Nanobody variants against a Rieske domain-containing protein

The starting design was a 123-residue nanobody (VHH), modelled against a patch of strands, loops and a short helix on a Rieske domain-containing protein from Gemmatimonadota.

Target sequence: MRWRRNYDMVDQNQSHVWTRVAGLDQCAPGNLLGVEADGLRIVLANVDGTIYALEDQCSHQDLPLSDGYLEDDQVECIYHGARFDACTGTATALPGIKPVTTFNVDIRGGDIYVEIAG

Starting nanobody sequence: EVQLLESGGGEVQPGGSLRLSCAASGFTISDNPMTWYRQAPGKQREWVSVIYDSGSTYYAESVKGRFTISRDNAKNTLYLQMSSLRAEDTAVYYCVRDVTNRSKHAERGDKYWGQGTLVTVKP

Co-folded model of the target and the binder:
Amino acid sequence: MRWRRNYDMVDQNQSHVWTRVAGLDQCAPGNLLGVEADGLRIVLANVDGTIYALEDQCSHQDLPLSDGYLEDDQVECIYHGARFDACTGTATALPGIKPVTTFNVDIRGGDIYVEIAG
Amino acid sequence: EVQLLESGGGEVQPGGSLRLSCAASGFTISDNPMTWYRQAPGKQREWVSVIYDSGSTYYAESVKGRFTISRDNAKNTLYLQMSSLRAEDTAVYYCVRDVTNRSKHAERGDKYWGQGTLVTVKP
């Protein structure tokens, strides 16, 4: 039952799909870039050469985080100043309370790929 | 084991030049983003430059036009050519292997640091 419980809960043979969302030259260090993949709005954050990907919405008002700023490793919403950790999506400054969804990233030959559950 | 060994630091006059080297072992340098960081006494570590697996390079504004990051894939070695050095460039310089974030877990991208090499720009 224990291992069949894991099988029963979520394992519907989901495949992960790596989707190219941008060229690396479109998201230089220190920048945010709003992109879209499979109907999802995603913001890329380049923190010192490391690309992170988060759902492109400020969790408070469904406004795009990509309009905001990247300061060190924190994404700041331009509309009301909520801040989120670019790596974890965790809210780090009010009025941000709920975390923002994050996605896995892979850089391949100068292109940025994001892993979307297929 | 992953190892990064920096060399080439030393004392230099203002306006002078140095080339830092970082010999890498345990991985292929061209398969990873490679980064230079520096830390001046009493200050936080500061990002300096990155070279991606594609060969694309980027620089902090404070060093742009004066520093050049490069690599020699045959020697598995990363370089930082520094010119027009200033007193504010005095720091320990670190070679860093950076990998892409492949997990939703709260891990700051896997980074492997060298021991650092000291650059001192004389007053």
């Amino acid at each position: 039952m224990r291992w069949r419980r894991n099988y029963d809960m979520v394992d519907q043979n989901q495949s992960h799909v790596w989707t190219r969302v941008a060229g690396l030259d479109q998201c230089a260090p220190g920048n945010l870039l709003g992109v879209e993949a499979d109907g999802l709005r995603i913001v890329l954050a380049n923190v010192d050469g490391t690309i992170y990907a988060l759902e492109d919405q400020c969790s408070h008002q469904d406004l795009p985080l990509s309009d905001g700023y990247l300061e060190d490793d924190q994404v700041e919403c331009i509309y009301h100043g909520a801040r989120f950790d670019a790596c974890t999506g965790t809210a780090t400054a009010l009025p941000g309370i709920k975390p923002v969804t994050t996605f896995n990233v892979d850089i391949r030959g100068g292109d940025i790929y994001v892993e979307i559950a297929g | 084991e992953v190892q990064l060994l920096e060399s080439g630091g030393g004392e230099v006059q203002p306006g002078g030049s140095l080339r830092l080297s970082c010999a890498a072992s345990g991985f292929t340098i061209s398969d990873n983003p490679m980064t230079w960081y520096r830390q001046a006494p009493g200050k936080q570590r500061e990002w300096v430059s990155v070279i991606y697996d594609s060969g694309s390079t980027y620089y902090a504004e404070s060093v742009k036009g004066r520093f050049t990051i490069s690599r020699d894939n045959a020697k598995n070695t990363l370089y930082l050519q520094m010119s027009s050095l200033r007193a504010e460039d005095t720091a320990v310089y670190y070679c860093v292997r950076d990998v892409t974030n492949r997990s939703k877990h709260a891990e700051r991208g896997d980074k492997y640091w060298g021991q650092g090499t000291l650059v001192t720009v004389k007053p």

All structures and outcomes here were computer predictions, not measurements, with binding judged by how a model rated the interface. Residues are numbered sequentially along each chain, without an antibody numbering scheme.

The binder's framework met target D48 through Y37 and W47, with W47 also resting on target P29. In CDR2, V50, Y52 and Y58 covered the target surface around L24, A28, P29 and G49. In CDR3, D98 and K111 hydrogen-bonded to target T50, and S103 and K104 made backbone hydrogen bonds to target N104. Salt bridges joined binder R102 to target D106, and binder R108 to target D73 and D85.

Trial 1. The first substitution was G to L at position 109, a CDR3 glycine with no consistent target contact. It was expected to reduce affinity greatly, and the starting design was kept. The variant could not be placed reliably on the target. Glycine fits tight spaces and unusual backbone angles, so leucine may have disturbed the shape of the loop.

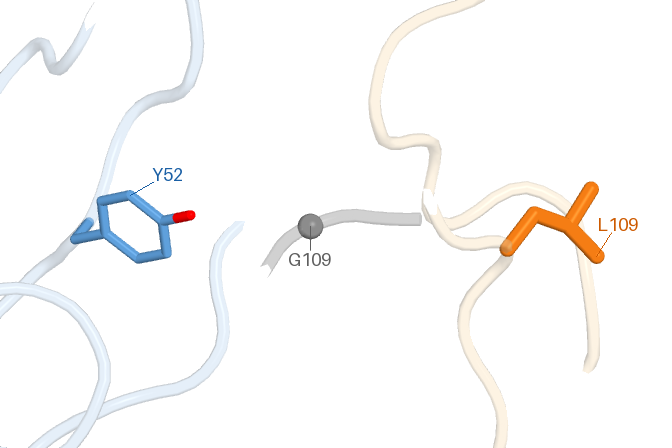
G to L at position 109 near target Y52, overlaid on the earlier pose, with the old side chain gray, the new one orange and the target blue. These views use one predicted model apiece and draw its polar contacts as dashes; a bond that most other predictions lack is treated as absent in the text.

Trial 2. In CDR2, Y to A at position 58 removed a ring that lay against target A28 and P29. A large drop in affinity was predicted, so tyrosine stayed. No dependable binding pose emerged. Aromatic rings pack well against proline, and a methyl group probably could not reach across this surface.

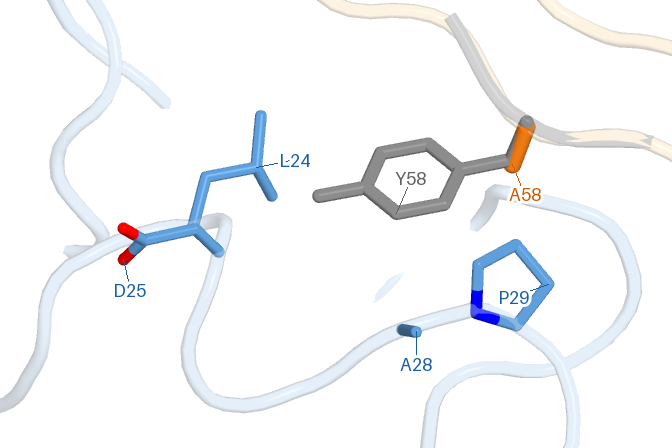
Y to A at position 58, overlaid on the earlier pose, with target L24, D25, A28 and P29.

Trial 3. Y to I at position 52 replaced a CDR2 residue that touched target L24, G49 and I107 and hydrogen-bonded to N46 and the G49 backbone. This was expected to reduce affinity sharply and was set aside. The model found no convincing placement for the variant. Isoleucine is hydrophobic but has neither a flat ring nor a hydroxyl, which suggests that this site needed tyrosine's combination of packing and hydrogen bonding.

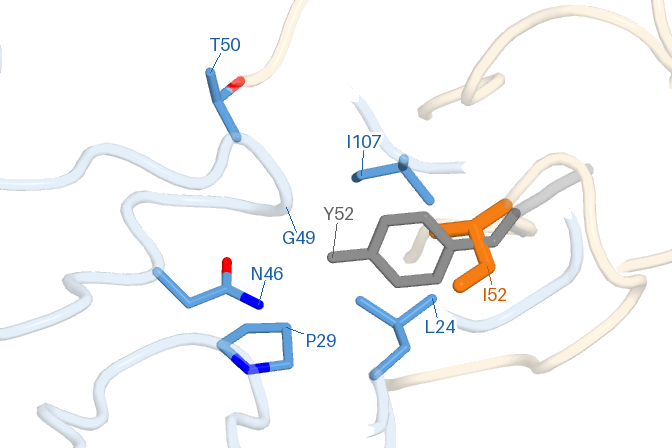
Y to I at position 52, overlaid on the earlier pose, with target L24, N46, G49 and I107.

Trial 4. R to K at position 102 altered the CDR3 residue that formed a salt bridge with target D106. Predicted affinity was essentially unchanged, and the starting design remained the best design so far. Lysine kept the bridge and packed against D106, while binder Y52 lost its contact with target I107. Either positive side chain seemed able to serve here.

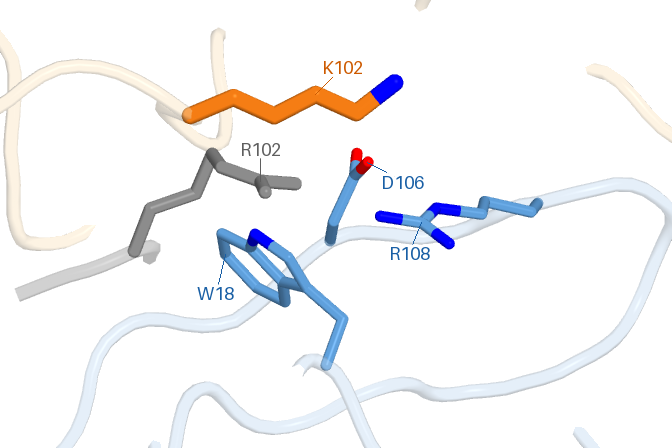
R to K at position 102, with the old binder overlaid on the new pose beside target W18, D106 and R108.

Trial 5. E to V at position 107 changed a CDR3 residue that only grazed target C87. The substitution was expected to enhance affinity, and the variant became the best design so far. Valine made the same marginal contact, so the contacts did not explain the gain. One possibility is that shedding a negative charge helped near an acidic part of the target.

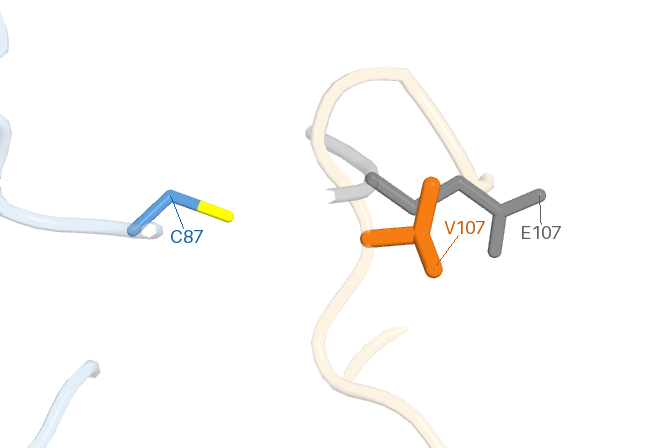
E to V at position 107, beside target C87.

Trial 6. D to Y at position 53 was made in CDR2, where aspartate lightly touched the target stretch from I107 to G110. Expected affinity fell steeply, and aspartate was retained. The complex no longer had a well-defined pose. There may have been too little room for a ring, or the negative charge may have been useful near target R108.

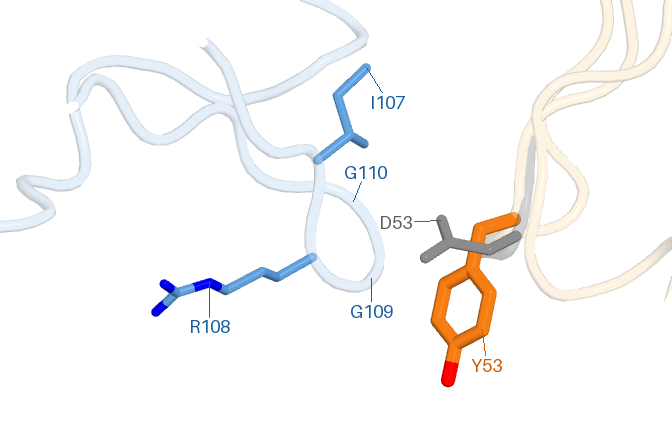
D to Y at position 53, with target I107, R108, G109 and G110.

Trial 7. A to L at position 106 enlarged a CDR3 side chain that brushed target C87 and N104. It was expected to reduce affinity and was not carried forward. Leucine made no lasting contact with the target. Its extra bulk apparently added no packing and may have made the loop harder to seat.

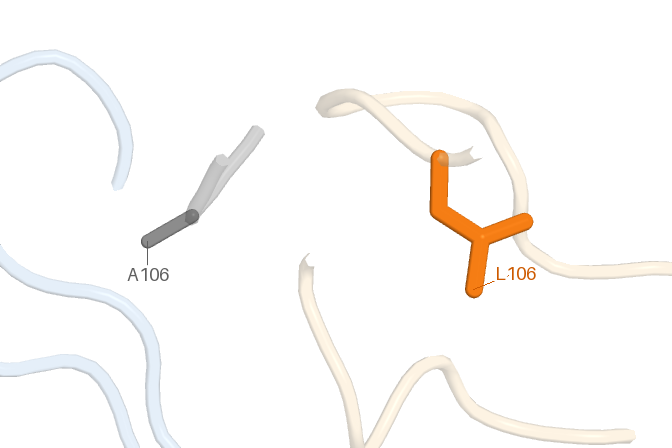
A to L at position 106, with the old binder overlaid on the new pose.

Trial 8. Y to Q at position 58 put a flexible amide in place of the ring on target A28 and P29. The prediction was for reduced affinity, so the trial 5 design stood. In a shifted pose, glutamine packed against target L24 and P29 and hydrogen-bonded to N46 and the backbones of L24 and C27. However, binder V50 lost its packing on target G49, and binder Y52 lost its bond to target N46. The new hydrogen bonds apparently did not repay the loss of the ring and those neighbouring contacts.

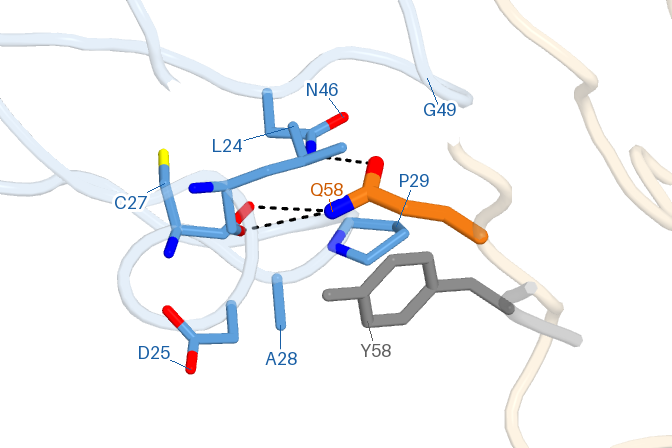
Y to Q at position 58, with target L24, C27, A28, P29, N46 and G49.

Trial 9. Y to R at position 58 offered a long, positive side chain to the same tyrosine site on target A28 and P29. Affinity was expected to be much lower, and the substitution was dropped. No reliable pose was obtained. Length alone did not seem to replace the ring, and a charge probably suited this nonpolar patch poorly.

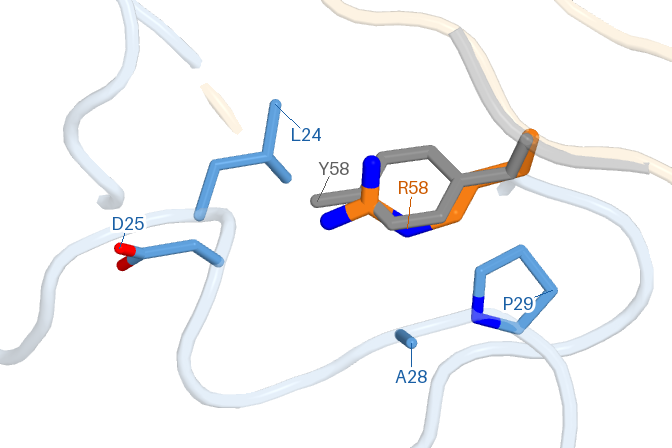
Y to R at position 58, overlaid on the earlier pose, with target L24, D25, A28 and P29.

Trial 10. D to T at position 98 replaced the CDR3 carboxylate that hydrogen-bonded to target T50. This was expected to reduce affinity greatly, and aspartate stayed. Threonine packed against T50 without the hydrogen bond. Relative to the best design so far, binder Y37 gained packing on target D48, while binder W47 lost a bond to that residue's backbone. Simple contact was probably a poor exchange for these polar interactions.

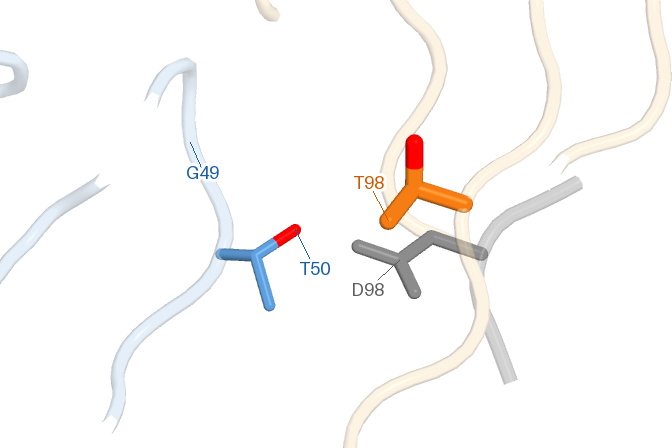
D to T at position 98, with target G49 and T50.

Trial 11. Y to N at position 58 exchanged the ring covering target A28 and P29 for a short amide. A severe loss of affinity was predicted, leaving the best design so far unchanged. The model could not settle on a binding arrangement. Asparagine is one carbon shorter than glutamine and may have been unable to reach the partners that softened the loss in trial 8.

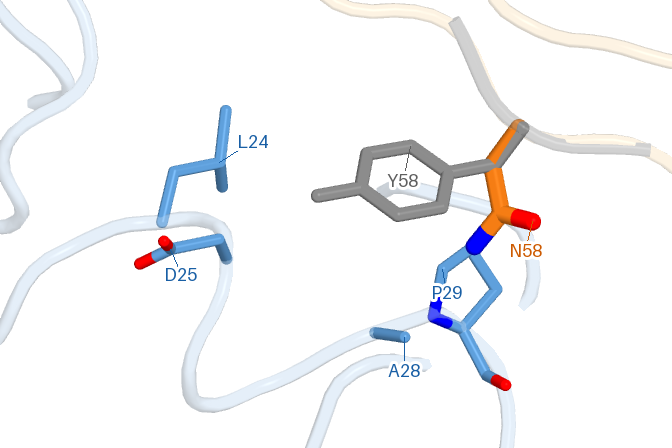
Y to N at position 58, overlaid on the earlier pose, with target L24, D25, A28 and P29.

Trial 12. N to R at position 101 changed a CDR3 residue in faint contact with target T50, I51 and V105. It was expected to enhance affinity, and it joined V107 in the best design so far. The pose shifted, with arginine packing against target W18 and D106 and taking over the D106 salt bridge from binder R102. Binder R102 now lay against target Y52, binder Y37 gained packing on target D48, and binder T100 formed a backbone-to-backbone hydrogen bond with target I107. Together these gains probably outweighed the new arginine's closeness to the positive target R108.

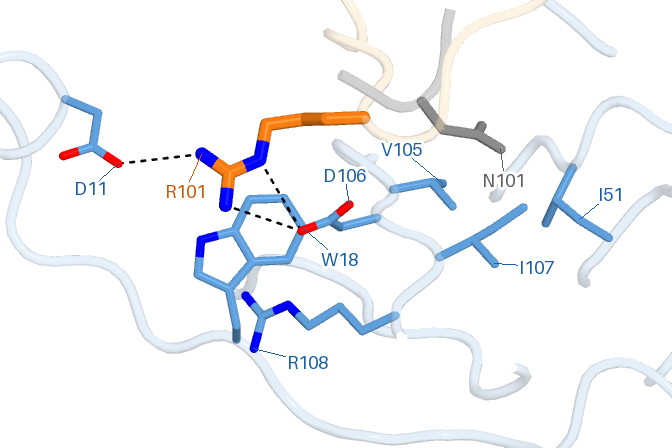
N to R at position 101, with target W18, I51, V105, D106, I107 and R108.

Trial 13. K to N at position 104 shortened a CDR3 residue that lay along target T102, F103 and N104 and made a backbone hydrogen bond to the last of these. Predicted affinity dropped sharply, so lysine was kept. The new asparagine only skimmed target N104, although binder D98 gained packing on target T50. Lysine had formed no salt bridge, so its value probably lay in its long aliphatic chain.

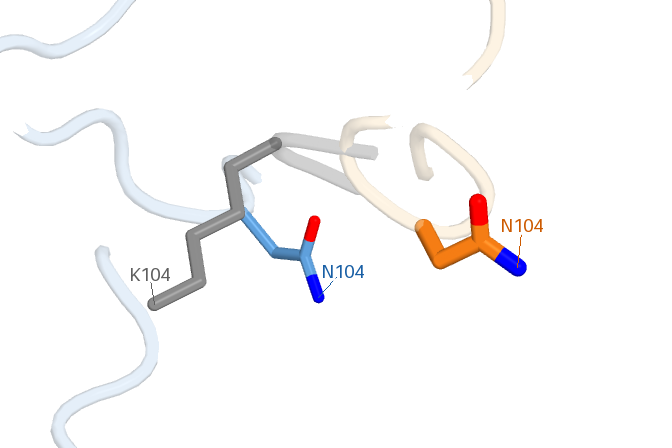
K to N at position 104, with the old binder overlaid on the new pose beside target N104.

Trial 14. T to R at position 35 replaced a CDR1 residue at the fringe of target D48. The expected effect was a large reduction in affinity, and threonine remained. The variant had no trustworthy pose. Despite the nearby negative charge, arginine may have crowded a spot where binder Y37 and W47 already met the target.

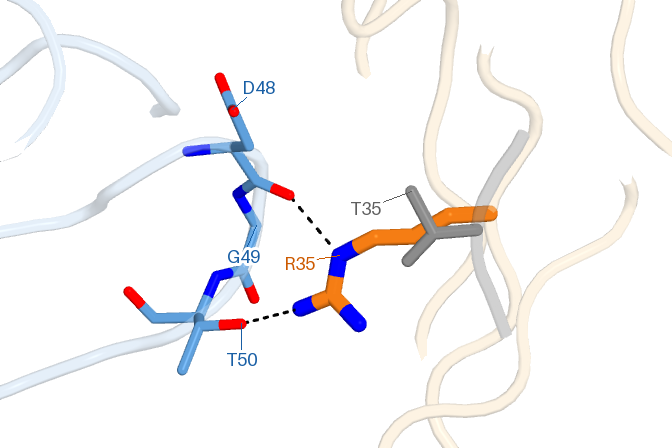
T to R at position 35, with target D48, G49 and T50.

Trial 15. S to I at position 56 changed a CDR2 serine that had no stable contact with the target. Enhanced affinity was predicted, and the substitution was added to the best design so far. Isoleucine packed against target L24. Binder S54 also gained contact with target G109, and binder Y58 hydrogen-bonded to the target L24 backbone. The added hydrophobic contact plausibly helped seat CDR2 against the helix.

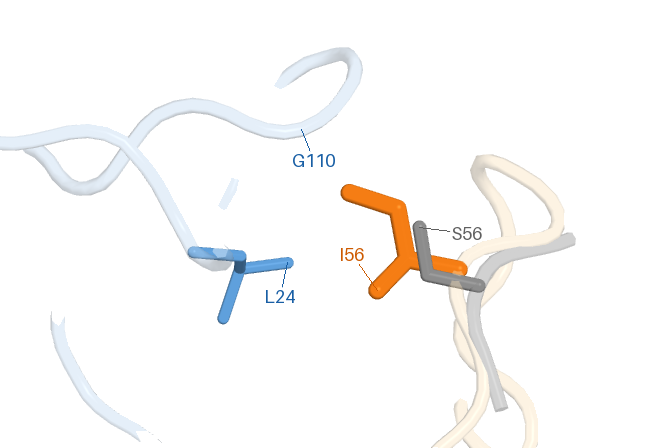
S to I at position 56, with target L24 and G110.

Trial 16. Y to V at position 58 replaced a tyrosine that now bonded to the target L24 backbone as well as covering A28 and P29. It was expected to reduce affinity greatly and was not adopted. The binder's placement became uncertain. A small hydrophobic side chain apparently lacked the necessary reach and hydrogen bonding, even with I56 nearby.

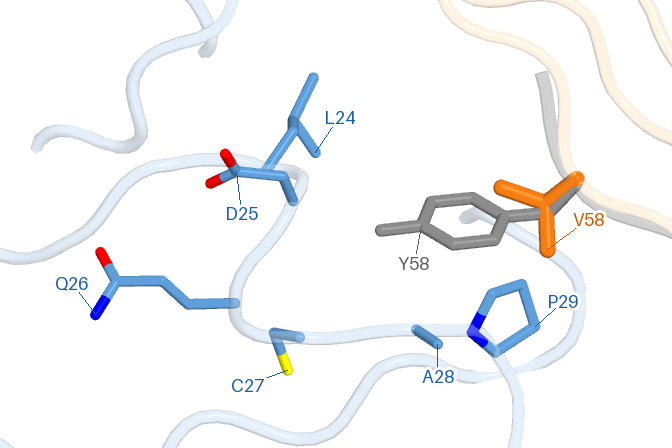
Y to V at position 58, overlaid on the earlier pose, with target residues L24 through P29.

The best design overall came from trial 15 and combined S to I at position 56, N to R at position 101 and E to V at position 107. It was expected to have much higher affinity than the starting design, and its interface was modelled with confidence.

Final nanobody sequence: EVQLLESGGGEVQPGGSLRLSCAASGFTISDNPMTWYRQAPGKQREWVSVIYDSGITYYAESVKGRFTISRDNAKNTLYLQMSSLRAEDTAVYYCVRDVTRRSKHAVRGDKYWGQGTLVTVKP

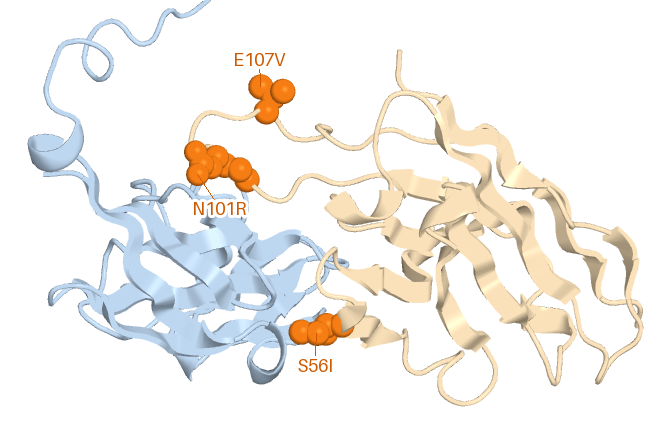
The whole final complex, with the target pale blue, the binder pale orange and the side chains that differ from the start as orange spheres.

Against this target, the predictions favored an aromatic and hydrophobic CDR2 face. Binder Y52 supplied packing and hydrogen bonds around target N46 and G49, Y58 covered target A28 and P29, and I56 extended the surface onto target L24. Every replacement tried at position 58 lowered predicted affinity, glutamine least. Binder Y37, W47 and V50 met the target's D48 and G49 loop, but were not varied.

In CDR3, the predictions favored aspartate at position 98 to bond with target T50, arginine at 101 to reach target W18 and D106, and a long side chain such as lysine at 104. Valine was preferred to glutamate at 107, for unclear reasons. Position 102 accepted lysine, though this was tested only before R101 was introduced, and binder R108, never varied, paired with target D73 and D85. The predictions disfavored shortening the side chains at 52, 58 and 104, and adding bulk at 35, 53, 106 or 109, where sparse target contact did not mean that a larger residue was tolerated.